The target is a DNA-binding transcriptional regulator of the ArsR family, from Nonomuraea.

Target sequence: MRVLPHPATEDIQLTEVLRALSDPVRLAIVHKLAEQAEMTCSAAGWDLGVHKSTVSHHYRTLREAGVILSKQDGRKIYLSLRWDDLETRFPGVLGSVLSAARASVPSVSAEAPDPRHHSHPTSRP

Starting nanobody, numbered sequentially along the chain: QLQLVESGGGLVQAGGSMRLSCAASRNIDLFHLGWHRQAPGKQRELVAKIIYGFPIYADSVKGRFTISRDNTKNTVYLQMNSLKVEDTAVYYCAAYKQSEGEEYWGQGTQVTVSS

All structures and binding effects here are computed predictions, so experiments might tell a different story.

The first mutant combines Y52R and K97N. The binder's Y52, in CDR2, rests against the target's W83 and E87 and hydrogen-bonds to D84, while K97, in CDR3, only grazes D84. With both mutations introduced, the predicted verdict for binding is impairment. Neither new side chain can be placed reliably, and this pair alone cannot show which is responsible. The starting sequence remains the working design.

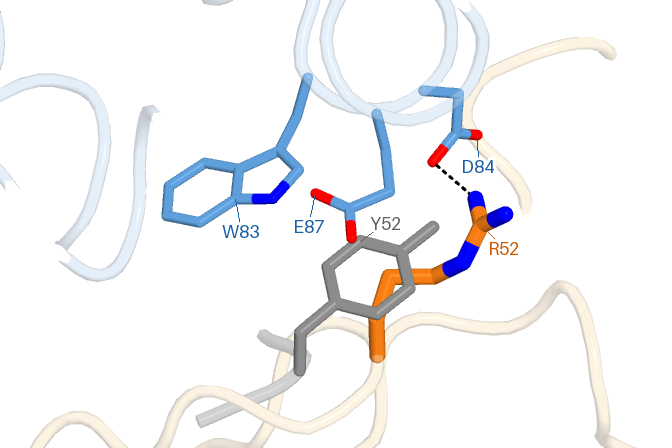
Y52R beside W83, D84 and E87, with the old side chain in gray, the new one in orange and target residues in blue. Throughout, dashed lines are the polar contacts of just the one model drawn; the text counts only contacts that most of the models share.

Next, Y52R is paired with F54R, replacing another CDR2 ring, which lies against the target's W83, L98 and R102. If the binder acquires both arginines, the complex is expected to be far less stable. Its geometry is uncertain, but position 54 probably suffers from trading aromatic packing for a positive charge near the target's R102.

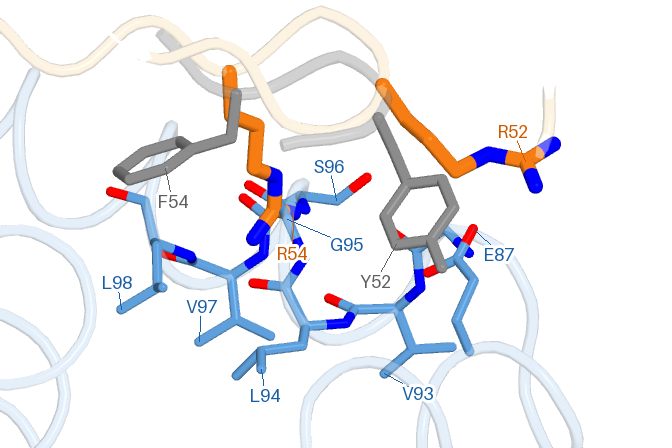
Y52R and F54R overlaid on the earlier pose, near target residues E87 and G92 through L98.

Y52R by itself removes just the tyrosine that meets the target's W83, D84 and E87. The modelled binder holds the target less firmly. No dependable arrangement emerges, but Y52R evidently hurts without help from K97N. Arginine might look like a natural partner for the acidic residues here, yet the site seems to prefer a flat ring that can also hydrogen-bond.

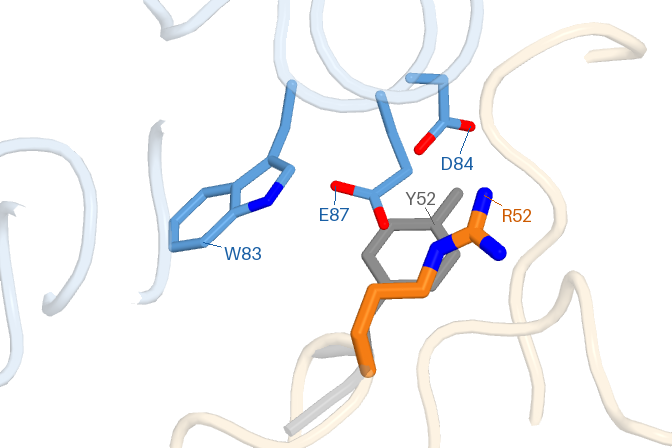
Y52R superimposed on the earlier pose, with the target's W83, D84 and E87.

In CDR1, H32R replaces a histidine that touches and hydrogen-bonds to the target's D84. In the prediction, this mutant appears to bind less tightly. The arginine's contacts are unresolved. Histidine may simply be the length that suits D84, with a longer side chain overshooting despite its complementary charge.

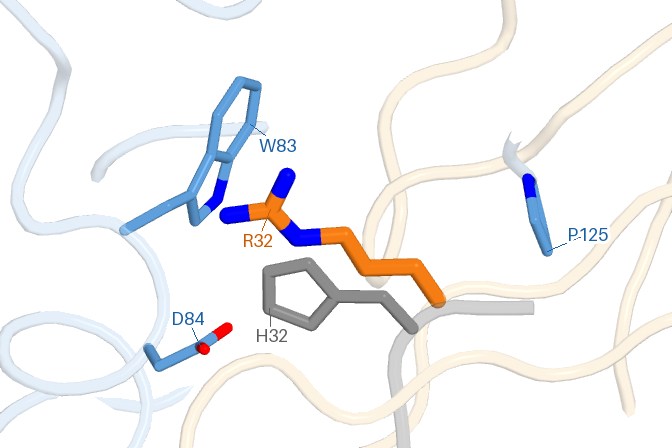
H32R with target residues W83, D84 and P125.

K49L changes a CDR2 lysine that only brushes the target's A37. Against the working design, the mutant is predicted to bind far more weakly. It has no well-defined bound position, and so faint an original contact does not explain the loss. The lysine may help support the binder's own loop structure.

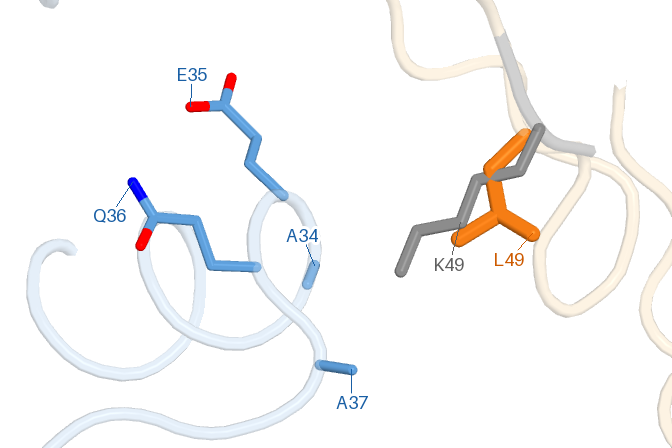
K49L overlaid on the earlier pose, beside target residues A34 through A37.

P55G and I56V alter neighbors in CDR2. The backbone of P55 hydrogen-bonds to the target's R102, and I56 leans on the target's E35. When both go in, the computed verdict is a large impairment. The model cannot settle on a placement. Glycine may loosen the loop while valine shortens the reach toward E35, but their effects cannot be separated.

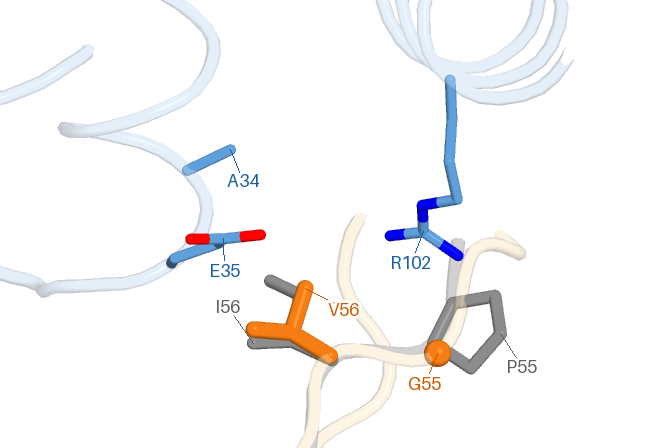
P55G and I56V mapped onto the earlier pose, with the target's A34, E35 and R102.

F54H with I56L changes the ring that meets the target's W83, L98 and R102, along with the side chain next to its E35. Assuming the binder takes on both, the modelled complex is less stable. The new contacts are uncertain. Histidine offers a smaller, more polar ring and leucine branches differently from isoleucine, so either could spoil the fit.

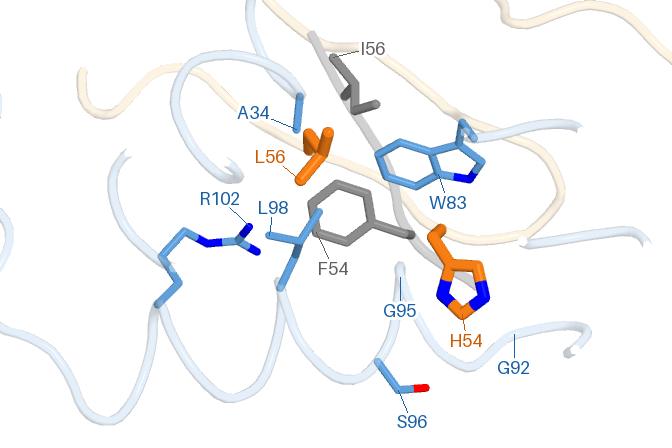
F54H and I56L among target residues including A34, W83, L98 and R102.

Another pair is I51M, in CDR2, and S99R, in CDR3. The binder's I51 sits against the target's W83, and its S99 makes only glancing contact with D84. With these mutations, the binder is predicted to hold the target much less firmly. There is no trustworthy structure to inspect. Flexible methionine might cover W83 less well, or the bulky arginine might disturb CDR3.

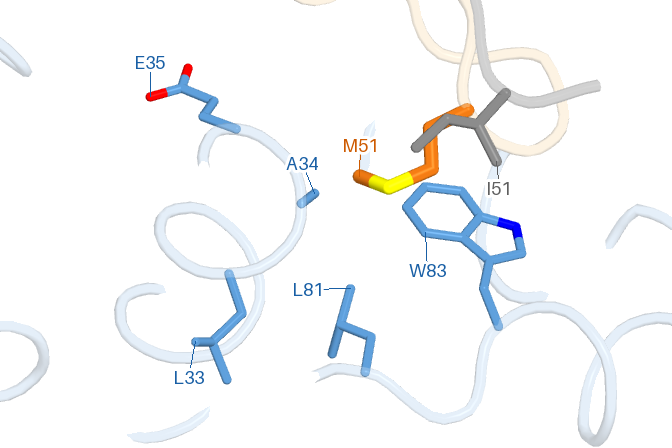
I51M superimposed on the earlier pose, near the target's A34, E35, L81 and W83.

F54P puts proline in place of the ring lying against the target's W83, L98 and R102. As modelled, the binder appears to bind far less tightly. Although its placement is unclear, this single mutation shows that position 54 matters on its own. Proline probably gives up most of the ring's packing, and it may also distort the loop.

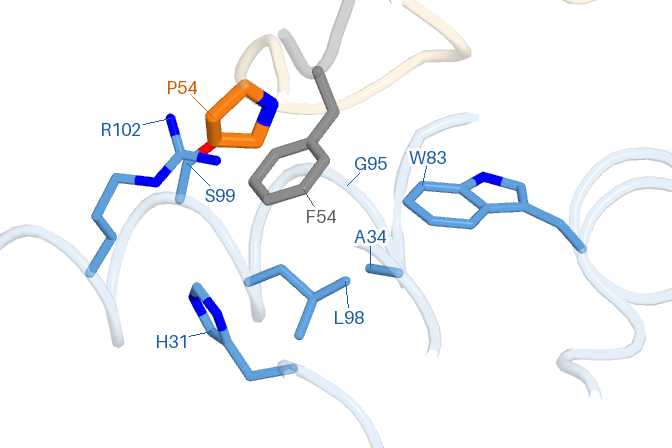
F54P overlaid on the earlier pose, with target residues including W83, L98 and R102.

One position along, P55N replaces the proline whose backbone bonds to the target's R102. Compared with the working design, the mutant has weaker predicted binding. Whether that bond survives is unknown. Asparagine has the same backbone carbonyl to offer, so proline's value likely lies in holding CDR2 in shape.

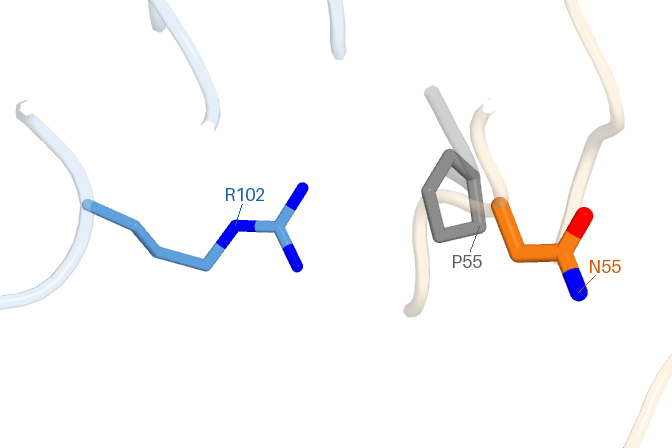
P55N beside the target's R102.

F54Y adds a hydroxyl to the ring that contacts the target's W83, L98 and R102. With this addition, the predicted verdict is improvement, and F54Y enters the working design.

Tyrosine keeps those contacts, extends to the target's G95 and S99, and hydrogen-bonds to its E35 and R102. Elsewhere, the binder's H32, H36 and E103 gain contact with the target's W83, P125 and R124, respectively. The likely advantage is that the ring still covers the nonpolar patch while the hydroxyl finds polar partners at its edge.

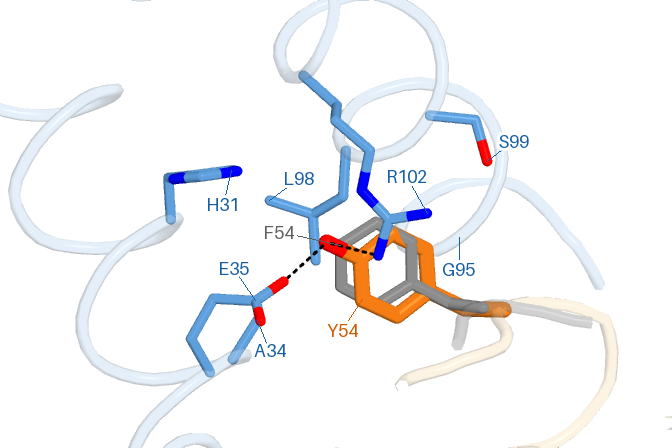
F54Y with target residues including E35, G95, L98, S99 and R102.

On that background come P55D and A95S. The binder's P55 supplies the backbone bond to the target's R102, and its A95, in CDR3, lightly touches the target's P125. Once the binder acquires both, the complex is computed to be less stable.

The new D55 keeps the backbone bond and adds a salt bridge to R102, while S95 has no lasting contact with the target. Losing proline's rigidity may cost more than the salt bridge returns, although A95S could also be responsible. An attractive new contact does not guarantee a better design.

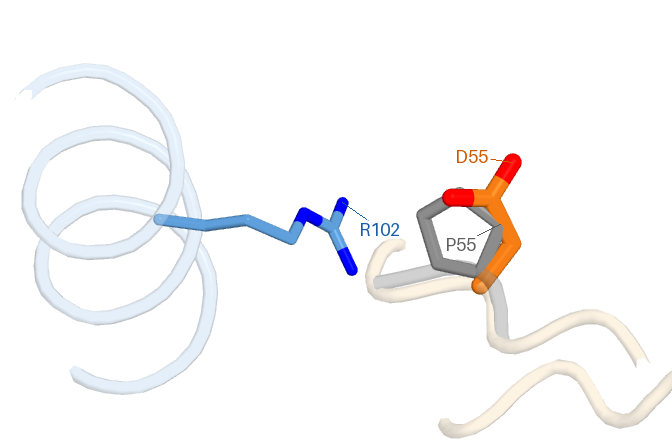
P55D next to the target's R102.

G53N and G101E give side chains to glycines in CDR2 and CDR3, neither of which consistently touches the target. With the pair, the modelled binder holds the target more firmly, so both join F54Y in the working design.

The binder's N53 hydrogen-bonds to the target's S96 and the backbone of G92, and nestles against G95. Its E101 only skims the target's K71, and its H36 loses contact with P125. The contacts suggest that asparagine fills an unused polar site, but neither mutation is tested alone, so the gain belongs to the pair.

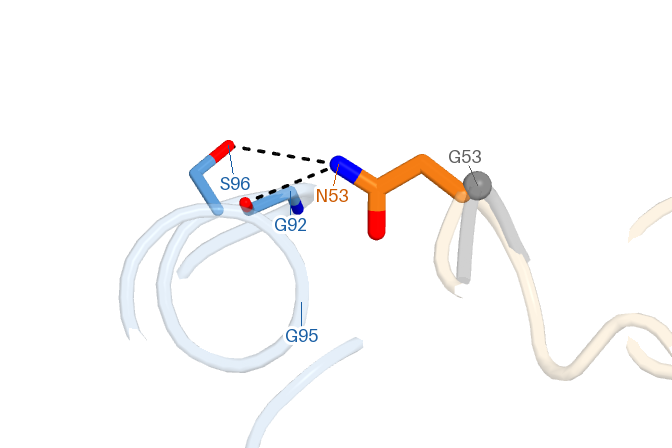
G53N with the target's G92, G95 and S96.

Y54D replaces a tyrosine that now touches the target's A34, W83, G95, L98, S99 and R102 and hydrogen-bonds to E35 and R102. In the prediction, the binder appears to bind far less tightly. The aspartate cannot be located with confidence. It could in principle pair with R102, but it probably leaves the nonpolar patch uncovered and may repel E35.

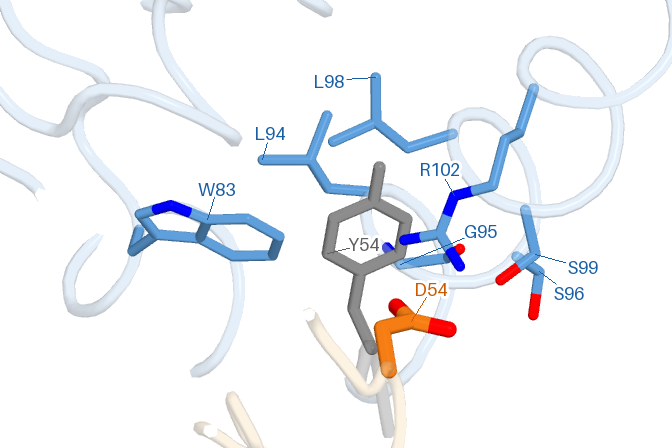
Y54D mapped onto the earlier pose, with target residues including W83, G95, L98 and R102.

I56E changes a CDR2 isoleucine that, in the current working design, makes only light contact with the target's A34, E35 and R102. Set against that design, the mutant is expected to bind much more weakly. The bound arrangement is unresolved, but a plausible cause is a negative charge placed beside the target's E35, where a nonpolar side chain used to sit.

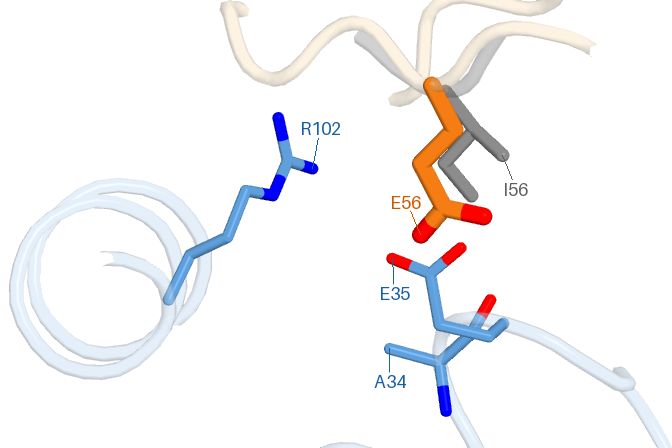
I56E superimposed on the earlier pose, near the target's A34, E35 and R102.

In CDR3, Q98E swaps an amide for an acid of nearly the same shape. The binder's Q98 hydrogen-bonds to the target's backbone at L81, W83 and D84, and its own backbone bonds to D84. If the swap is made, the computed verdict for binding is impairment.

Those bonds disappear, and E98 sits close to the similarly charged D84. The binder's H32 also loses contact with W83, and its S99 loses a backbone bond to D84, although H36 picks up the target's S123. Charged glutamate cannot donate hydrogen bonds as glutamine does, which likely compounds the repulsion.

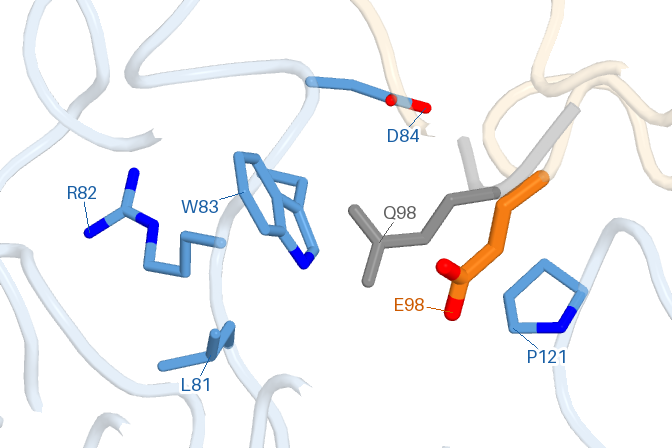
Q98E with target residues L81, R82, W83, D84 and P121.

K97S shortens the neighboring CDR3 lysine, which only grazes the target's D84. Assuming the binder acquires this serine, the complex is predicted to be more stable, and the mutation is kept.

Serine itself still scarcely reaches D84, but the binder's S99 gains a hydrogen bond and close contact with it. The benefit therefore seems indirect, with a smaller residue perhaps letting CDR3 settle against the target. The earlier K97N says little about this idea, because it came with Y52R, which is harmful alone.

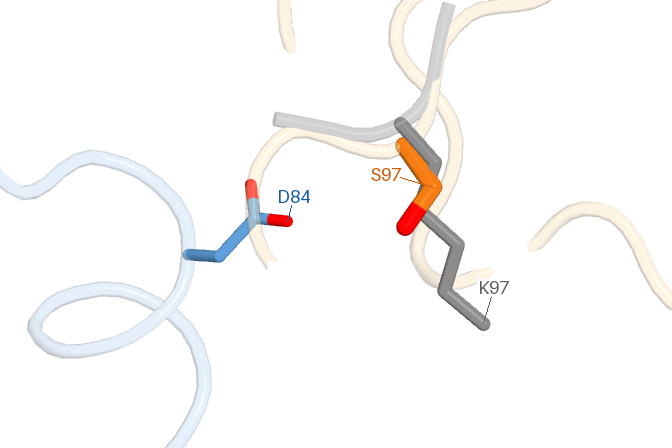
K97S beside the target's D84.

The best design overall carries G53N, F54Y, K97S and G101E. It is predicted to bind far better than the starting nanobody, and its interface is modelled with confidence.

Final sequence: QLQLVESGGGLVQAGGSMRLSCAASRNIDLFHLGWHRQAPGKQRELVAKIIYNYPIYADSVKGRFTISRDNTKNTVYLQMNSLKVEDTAVYYCAAYSQSEEEEYWGQGTQVTVSS

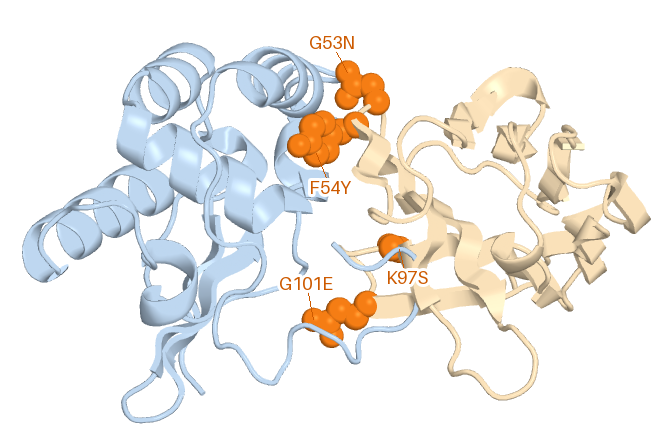
The whole final complex, with the target in pale blue, the binder in pale orange and side chains that differ from the start as orange spheres.

For this target, the predictions favor a CDR2 that covers the surface around W83 and L98 with nonpolar and aromatic side chains while hydrogen-bonding along its border. Tyrosine is the best residue tried at binder position 54 and beats arginine at 52, with I51 adding contact to W83. Proline at 55 seems to hold the backbone toward the target's R102, and isoleucine suits 56. Asparagine at 53, favored together with E101, reaches the target's G92 and S96.

Around the target's D84, the predictions favor neutral hydrogen-bonding side chains: the binder's H32, Y52, Q98 and S99, with a small serine at 97. The binder's H36, Y96 and W105 also meet the target's tail at T122, R124 and P125, though no mutant tests those binder positions.

The predictions argue against losing the large rings at 52 and 54, replacing P55, putting leucine at 49, or placing acids at 56 and 98 near the target's E35 and D84. Opposite charge alone is no shortcut either, since arginine at 32 or 52 weakens predicted binding even where the original residue bonds to D84.